Q: The target is the Rap1a immunity protein domain-containing protein from Bosea sp. BK604.

Target sequence: MRRWLALAGFVAVMVTATSARAEMAAKLWLERYDAAGDGKPVYEIQIRSIENGISWVQASLKTEKTICPPGNLVLQDKQIVSILREASRRNPDIADAPLGAALFYSLRGVFPCDKR

Starting antibody Fv, numbered sequentially along each chain: VH: EVQLQESGPSLVKPSQTLSLTCSVTGDSVTSGQWSWIRKFPGNKLEYMGYIYDDGDTDYHPSLKSRISITRDTSKNQYYLQLNSVTTEDTATYYCASSGGKVWGAGTTVTVSS VL: DIVLTQSPATLSVTPGDSVSLSCRASQSVDMLLHWYQQKSHESPRLLIKYANTLMSGIPSRFSGSGSGTDFTLSINSVETEDFGMYFCQQSISNLPTFGGGTKLEIK

Backbone model:
């Protein structure tokens, strides 16, 4: 006999966790990261996944992309966090933005595309 | 509740130094960033510069040679110093918190003989 | 060096009219464009952040739209308390810049 209740419970938990993290401002995310201790890898995987998503969208934009990293640069997870932290420190509008938008603005600031 | 209040002279002679104080309550001057903004006659607004949480500053390029923004963390104040003023520096000066969320009431400074 | 050009410079309306104020950036500011109101003898008040996010306590008759270089502040059914100056401000660069302002005045 199959138990469909376990699948429904799994989906509900996943949706709740995703919703809470998707609305978090970069400043709050950084505070929780700093306090996470042994939990830091969970935050690092999350921000790397967001960076990967941004990179896929940027690659699809061709000449309209706004983030132009050098060569085949692959950022380490802690480098992504550092980029977010410095941008958030210098720009309170990035600090207050939702994490995904904040990371996008942070990456654009560090890797601007050449003007022609 | 964060509150900011400017203080300083309302009249400064040309070639002198304009010095203003912003007193902050409800937050620390070492938390976030703090700015000076001025409004000229004719309603033009200009960000003059910022002081960051670590004490670093960024200034408007046209002011960089004569502006200084500093702070005193024990008094929870930050300061504007503008050297060699001219009549073109006549404006209402505001201090403001991170992201322009809270502004002081403003202080009008006239530069004339 | 990001220049924000606001138009019109002056907008004369009767209470109850709906209006739109324009802000154009000399280069893309993405969504980092914010709107302020300044009434006579008052400090600027933040209305909208991130082009379209209404600040807490601001009436819902205010709204913002746009991204990149073209932005609009809209006021549905202007009330007498809405007259004053409106400024756009960008924060994509380290040092923000303001537009020249639009004066909203009673006809």
């Amino acid at each position: 006999m199959r138990r469909w209740l376990a699948l429904a419970g799994f989906v509900a938990v996943m949706v709740t966790a995703t919703s809470a993290r998707a609305e978090m401002a970069a400043k709050l995310w950084l505070e929780r990261y700093d306090a996470a201790g042994d939990g830091k890898p969970v935050y690092e995987i999350q921000i790397r996944s967001i960076e990967n998503g941004i990179s896929w969208v940027q690659a699809s934009l061709k000449t309209e992309k706004t983030i132009c990293p050098p060569g085949n640069l692959v950022l380490q997870d802690k480098q992504i966090v550092s980029i977010l932290r410095e941008a958030s420190r210098r720009n309170p509008d990035i600090a207050d933005a939702p994490l995904g938008a904040a990371l996008f603005y942070s990456l654009r600031g560090v890797f601007p595309c050449d003007k022609r | 509740e964060v509150q900011l209040q400017e203080s300083g002279p309302s009249l400064v002679k040309p070639s002198q130094t304009l010095s203003l104080t912003c007193s902050v309550t409800g937050d620390s001057v070492t938390s976030g960033q703090w700015s000076w903004i001025r409004k000229f006659p004719g309603n033009k607004l200009e960000y003059m510069g910022y002081i960051y949480d670590d004490g670093d500053t960024d200034y408007h390029p046209s002011l960089k040679s004569r502006i200084s923004i500093t702070r005193d963390t024990s008094k929870n104040q930050y300061y504007l110093q503008l050297n060699s003023v001219t009549t073109e520096d006549t404006a209402t000066y505001y201090c403001a918190s991170s992201g322009g969320k809270v502004w002081g009431a403003g202080t009008t400074v006239t530069v004339s003989s | 060096d990001i220049v924000l050009t606001q138009s019109p410079a002056t907008l004369s309306v009767t209470p109850g009219d709906s209006v739109s104020l324009s802000c154009r950036a000399s280069q893309s500011v993405d969504m980092l464009l914010h709107w302020y109101q300044q009434k006579s003898h008052e400090s600027p008040r933040l209305l909208i952040k991130y082009a379209n996010t209404l600040m807490s306590g601001i009436p819902s008759r205010f709204s913002g739209s746009g991204s990149g270089t073209d932005f609009t502040l809209s006021i549905n059914s202007v009330e007498t308390e809405d007259f004053g100056m409106y400024f756009c401000q960008q924060s994509i660069s380290n040092l923000p810049t303001f537009g020249g302002g639009t004066k909203l005045e009673i006809k």

A: All structures and effects on binding here are model predictions, untested by experiment.

Q: The first trial is VL D30S + I92V. VL D30 lies against target Y105 and forms a salt bridge with target R108, which VL I92 also touches. What happens?

A: Predicted affinity decreases, so the starting design remains the template, the best design so far. Serine still meets target Y105 but offers R108 a hydrogen bond in place of the salt bridge, while the shorter valine hardly reaches the target. Either loss could be responsible.

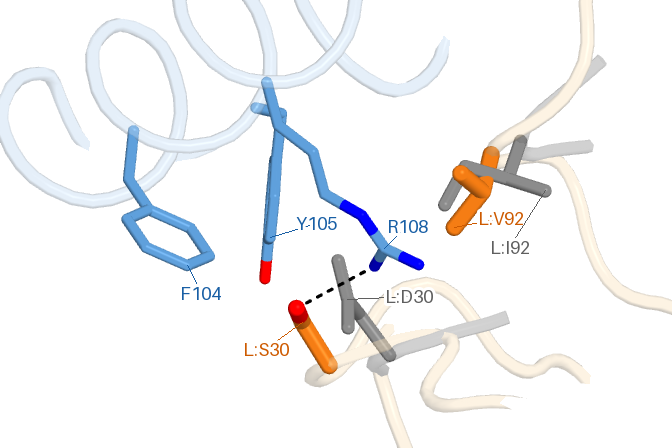
VL D30S + I92V near target F104, Y105 and R108, with old side chains gray, new ones orange and target residues blue. Dashes in these pictures mark polar contacts in a single prediction; a bond that most other predictions lack is treated as absent in the text.

Q: What about VL I92D alone, replacing the isoleucine that rests against target R108?

A: Predicted affinity is about the same, and the template stays. The aspartate forms salt bridges with target R108 and R116, while VH D56 loses its bridge to target R90. The new charge pairing may just offset what is lost.

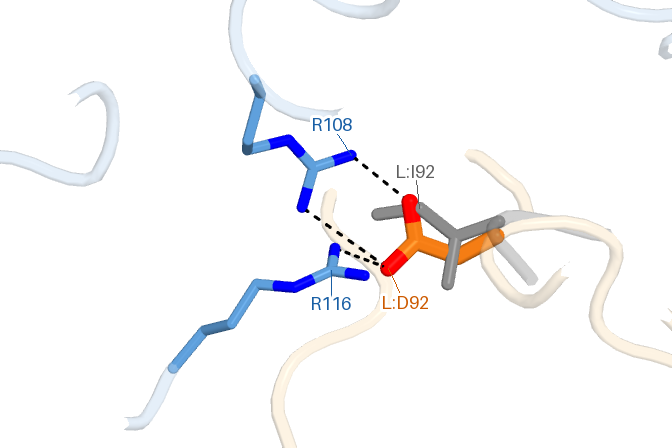
VL I92D with target R108 and R116, the old binder overlaid on the new pose.

Q: VL S28 hydrogen-bonds to target R108 through its backbone. What does VL S28D do?

A: This variant is predicted to bind more tightly and becomes the template. Aspartate keeps the backbone bond and adds packing and a salt bridge with target R108, which probably explains the gain. Elsewhere, VL D30 gains a hydrogen bond to target Y105, and VL Y50 loses contact with target A97.

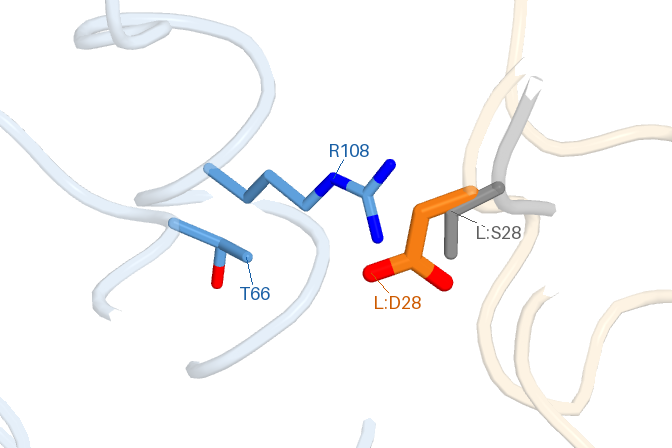
VL S28D with target T66 and R108.

Q: Next is VH Q33N + VL D28Q. VH Q33 touches target P92 and hydrogen-bonds to the backbone of target R90; VL D28 pairs with target R108. How does it fare?

A: The predicted effect is strongly negative. The shorter asparagine bonds to the backbone of target R89 instead and leaves P92, while glutamine retains only the backbone bond to target R108. Removing the helpful charge at VL 28 likely contributes, though its share is unclear.

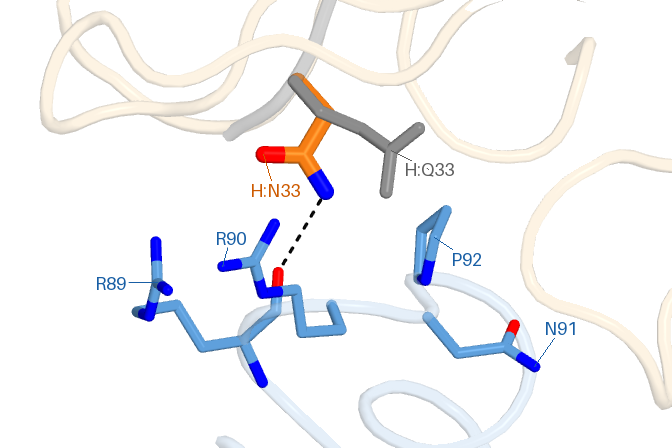
VH Q33N with target R89, R90, N91 and P92.

Q: VL K49, in the framework, makes a salt bridge with target D93. What follows from VL K49V?

A: The variant is far less likely to bind, by the model, which finds no reliable placement for it. New contacts cannot be read, but a short, uncharged valine presumably cannot replace lysine as a partner for target D93.

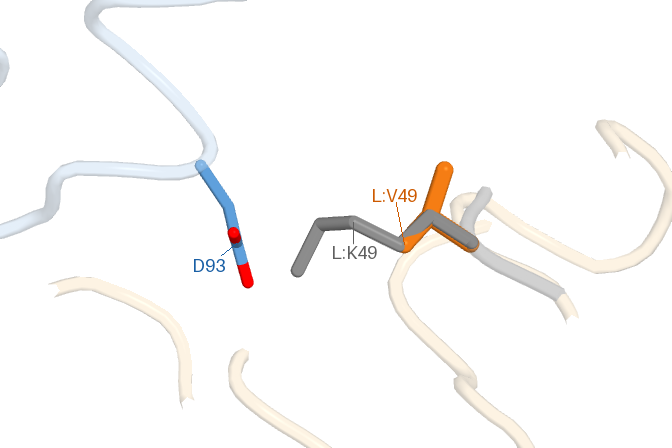
VL K49V with target D93, the variant overlaid on the earlier design's pose.

Q: And VH Q33Y + VL S91H? VH Q33 contacts target R90 and P92, and VL S91 hydrogen-bonds to target D93 and, through its backbone, to target N91.

A: Predicted affinity decreases sharply. The modelled complex is too uncertain to interpret. Histidine might crowd the place where a small serine meets target D93, but the trial does not separate the replacements.

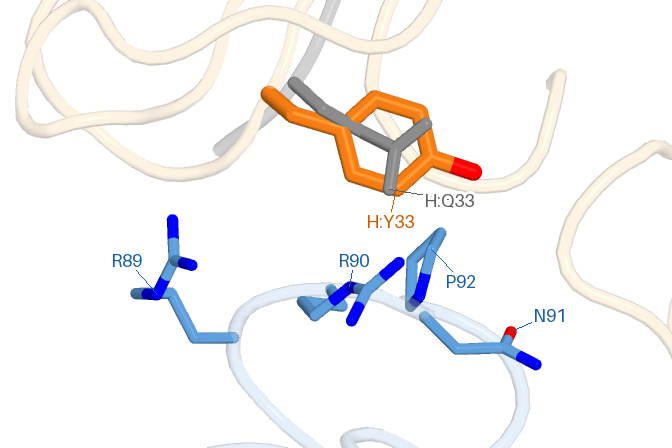
VH Q33Y with target R89, R90, N91 and P92.

Q: VL L32 sits against target Y105. What is the effect of VL L32K?

A: It is expected to be a much weaker binder, and no dependable binding arrangement emerges. One plausible reason is that lysine puts a charge where leucine gives the aromatic ring a nonpolar neighbor.

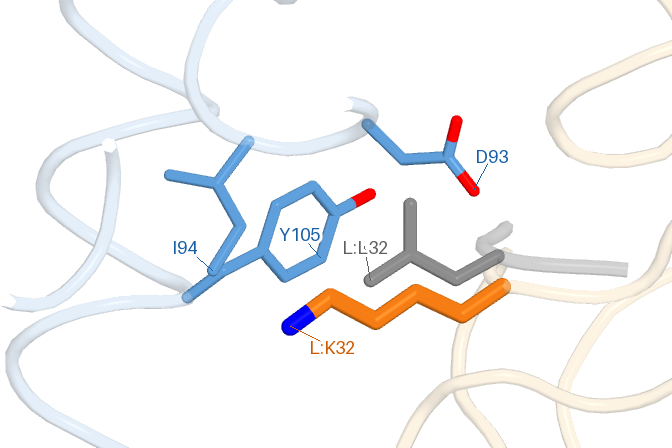
VL L32K with target D93, I94 and Y105, the variant overlaid on the earlier design's pose.

Q: What about VH D54S + S98N? VH D54 has a salt bridge to target R89, and VH S98 touches target P92.

A: The predicted effect is neutral, so the template still carries only VL S28D. Serine hydrogen-bonds to target R89, asparagine only grazes target P92, and VH D56 loses its bridge to target R90. New contacts from VL K49 to target D96 and from VL Y50 to target A97 may compensate.

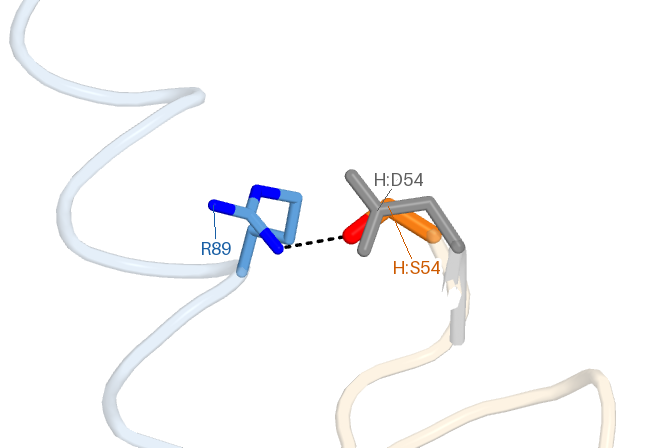
VH D54S with target R89.

Q: VH Y52 leans on target R90, and VL K49 pairs with target D93. How does VH Y52M + VL K49R compare?

A: Predicted affinity increases, and both replacements enter the template. Methionine lies along target R89 and R90. Arginine forms salt bridges with target D93 and D96 and hydrogen-bonds to the backbone of target P92, while VL Y50 picks up target A97. Arginine's broad charged group seems suited to this acidic patch, although methionine may share the credit.

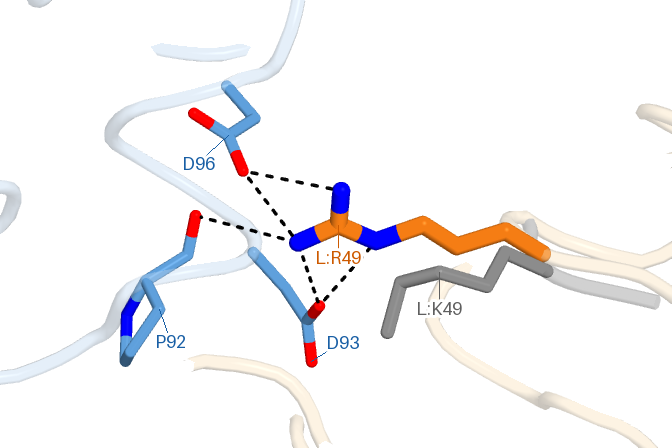
VL K49R with target P92, D93 and D96.

Q: Next comes VH D54E + VL D30G. VH D54 pairs with target R89; VL D30 pairs with target R108 and hydrogen-bonds to target Y105. What is predicted?

A: The design is expected to be a stronger binder and becomes the template. Both salt bridges disappear: glutamate simply rests against target R89, and glycine makes little contact. However, VH D53 gains packing and a salt bridge with target R89, and the backbone of VL M31 hydrogen-bonds to target Y105. Glycine may let its loop settle differently, but neither replacement is tested alone.

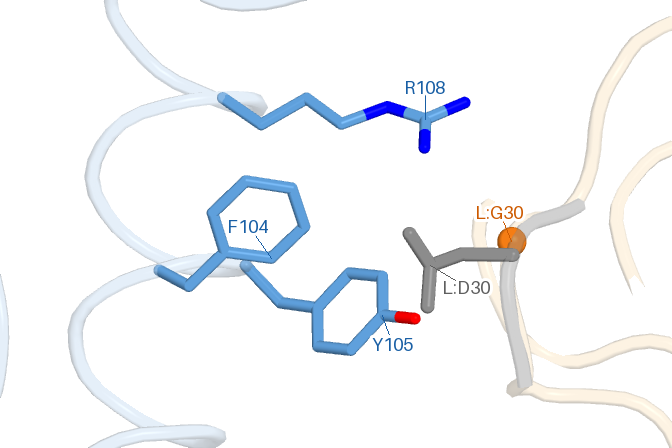
VL D30G with target F104, Y105 and R108.

Q: What of VL L32V + Y50F? VL L32 touches target Y105, while VL Y50 lies against target D93 and A97 and hydrogen-bonds to their backbones.

A: The pair is predicted to bind more weakly. Both residues keep their packing partners, but phenylalanine lacks the hydroxyl for those hydrogen bonds. That is a likely cost, and the smaller valine may add to it.

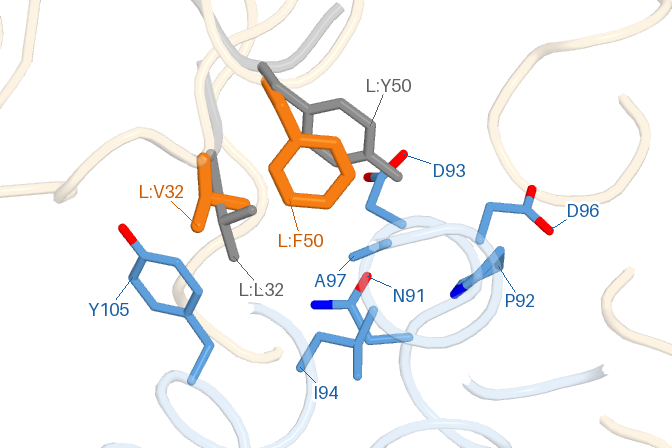
VL L32V + Y50F with target N91, P92, D93, I94, D96, A97 and Y105.

Q: VH Q33 contacts target R90 and P92, and VH D53 pairs with target R89. What does VH Q33W + D53E bring?

A: Predicted affinity hardly changes, and the template is kept. Tryptophan spreads over target R89, N91, P92 and A95 and bonds to the R89 backbone, while glutamate pairs with target K27 instead. VH Y50 gains a bond to the backbone of target R90, but VH S98 and VL R49 lose some packing. There seems to be room for a large ring, with gains and losses roughly cancelling.

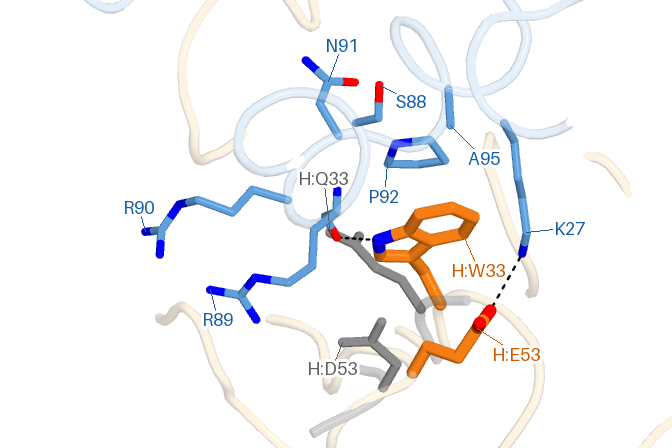
VH Q33W + D53E with target K27, S88, R89, R90, N91, P92 and A95.

Q: And VL D28W + Y50N, where the aspartate pairs with target R108 and the tyrosine holds target D93 and A97?

A: The predicted effect is negative and large. Tryptophan covers target F104, Y105 and R108 without the salt bridge, and asparagine scarcely reaches target D93. VH D53 also loses target R89, and VL H34 its packing against target D93. The added aromatic surface apparently cannot repay these losses.

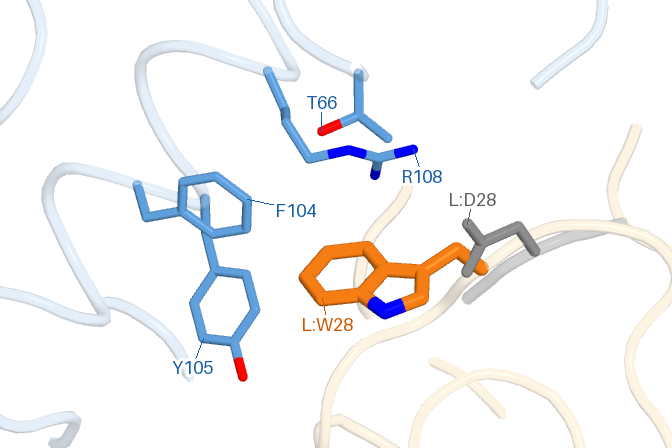
VL D28W with target T66, F104, Y105 and R108.

Q: VL R49 engages target P92, D93 and D96. How does VL R49N do?

A: Predicted affinity decreases steeply. Asparagine only brushes target D93, and VH D53 loses its salt bridge to target R89. Together with the valine result, this suggests that VL 49 needs reach and positive charge, and that polarity alone is insufficient.

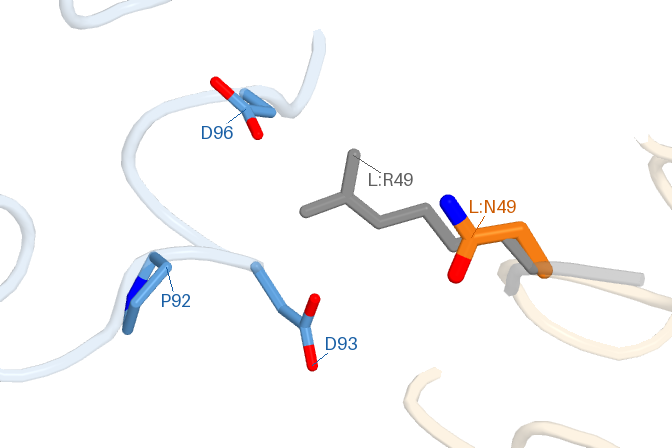
VL R49N with target P92, D93 and D96.

Q: What happens with VL Y50G, at the tyrosine that contacts target D93 and A97?

A: By the model, this variant is less likely to bind. Glycine makes no lasting contact with the target. As a lone replacement, it shows that the tyrosine contributes, probably through both ring packing and hydrogen bonds.

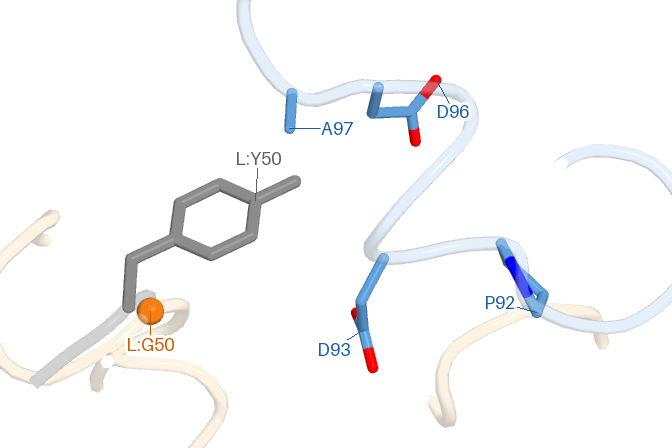
VL Y50G with target P92, D93, D96 and A97.

Q: Consider VH Y50I + VL R49Y. VH Y50 only skims target R90, while VL R49 bridges target D93 and D96. What is the outcome?

A: It is predicted to bind far more weakly. Neither new residue keeps a steady hold on the target, and the hydrogen bond from VH Q33 shifts from the backbone of target R90 to that of R89. Losing the arginine could explain much of this, given VL R49N.

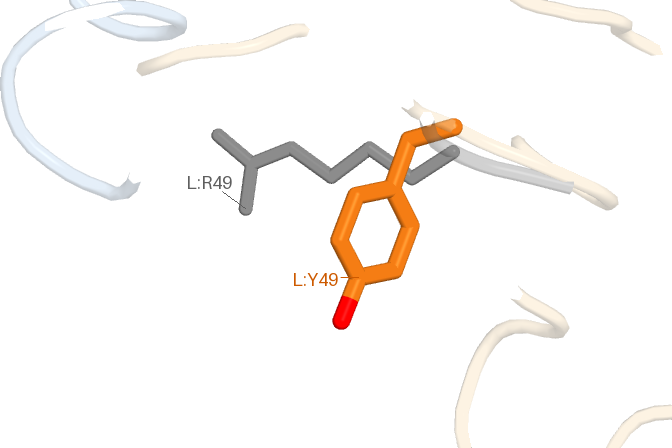
VL R49Y, the old binder overlaid on the new pose, with no target residue near enough to draw.

Q: VH D56 now pairs with target R89, and VL Y50 bonds to the backbones of target D93 and A97. What about VH D56A + VL Y50H?

A: The predicted effect is negative. Alanine has little contact with target R89, and VH D53 loses that residue too. Histidine touches target D96 and A97 but keeps only the hydrogen bond to target D93. Either site may account for the decline.

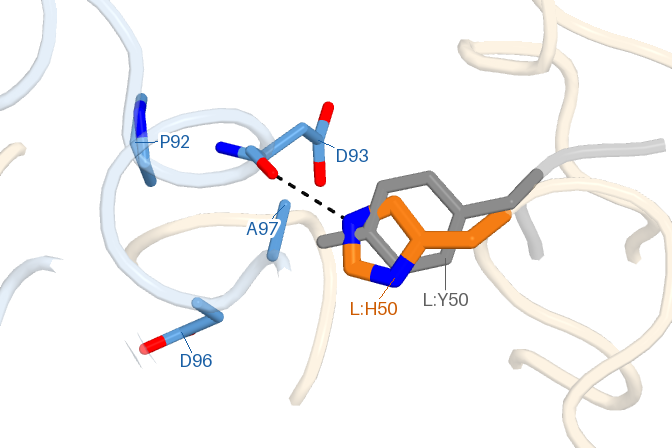
VL Y50H with target P92, D93, D96 and A97.

Q: VH M52 rests against target R90, and VL L32 against target Y105. How does VH M52D + VL L32Y fare?

A: A much weaker binder is expected. Tyrosine reaches target D93, I94, A97 and Y105, and aspartate pairs with target R89, but VH D53 and D58 lose their bridges to target R89 and R90 respectively. Another acid may unsettle an already acidic loop, or the larger ring may shift the fit.

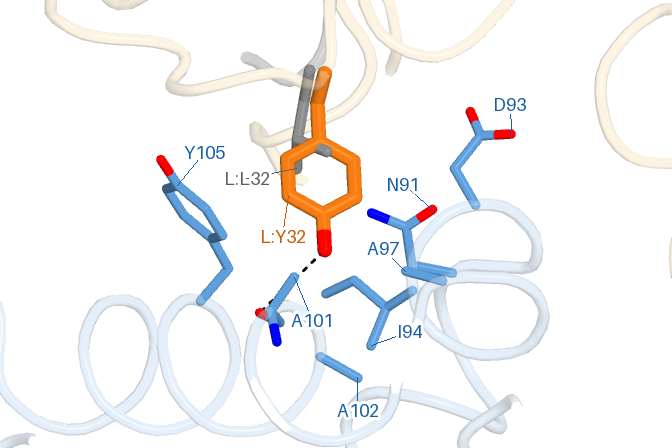
VL L32Y with target N91, D93, I94, A97, A101, A102 and Y105.

Q: Which design is best overall?

A: It is the template carrying VH Y52M + D54E and VL S28D + D30G + K49R. It is predicted to bind far more tightly than the start, and its interface is modelled with confidence.

Final sequence: VH: EVQLQESGPSLVKPSQTLSLTCSVTGDSVTSGQWSWIRKFPGNKLEYMGYIMDEGDTDYHPSLKSRISITRDTSKNQYYLQLNSVTTEDTATYYCASSGGKVWGAGTTVTVSS VL: DIVLTQSPATLSVTPGDSVSLSCRASQDVGMLLHWYQQKSHESPRLLIRYANTLMSGIPSRFSGSGSGTDFTLSINSVETEDFGMYFCQQSISNLPTFGGGTKLEIK

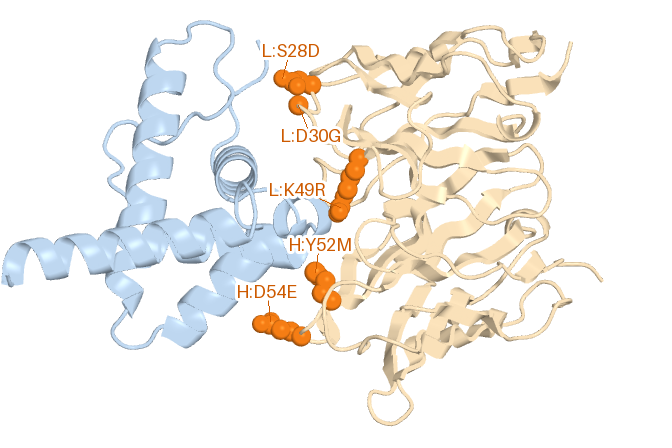
The whole final complex, with the target pale blue, the binder pale orange and side chains that differ from the start as orange spheres.

Q: What does this target want from a binder?

A: The predictions favor a long, positive side chain at VL 49, facing target D93 and D96, and an aspartate at VL 28, facing target R108. They also favor tyrosine at VL 50 for the backbones of target D93 and A97, and leucine at VL 32 against target Y105. VL 30 can do without its charge, at least as glycine alongside VH E54.

In the best design, VL H34 and S91 hydrogen-bond to target D93, and VH K101 pairs with target D96. VH D53, D56 and D58 complement target R89 and R90, with VH M52 alongside, while VH Q33 and S98 meet target P92. These roles are less certain, since no trial isolates them.

The predictions argue against removing the charge at VL 49, stripping the ring from VL 50 or placing lysine at VL 32. Paired replacements also caution against giving up the acid at VL 28 or the hydroxyl at VL 50. Larger aromatic residues can touch more of the target, but no trial that adds one improves predicted binding.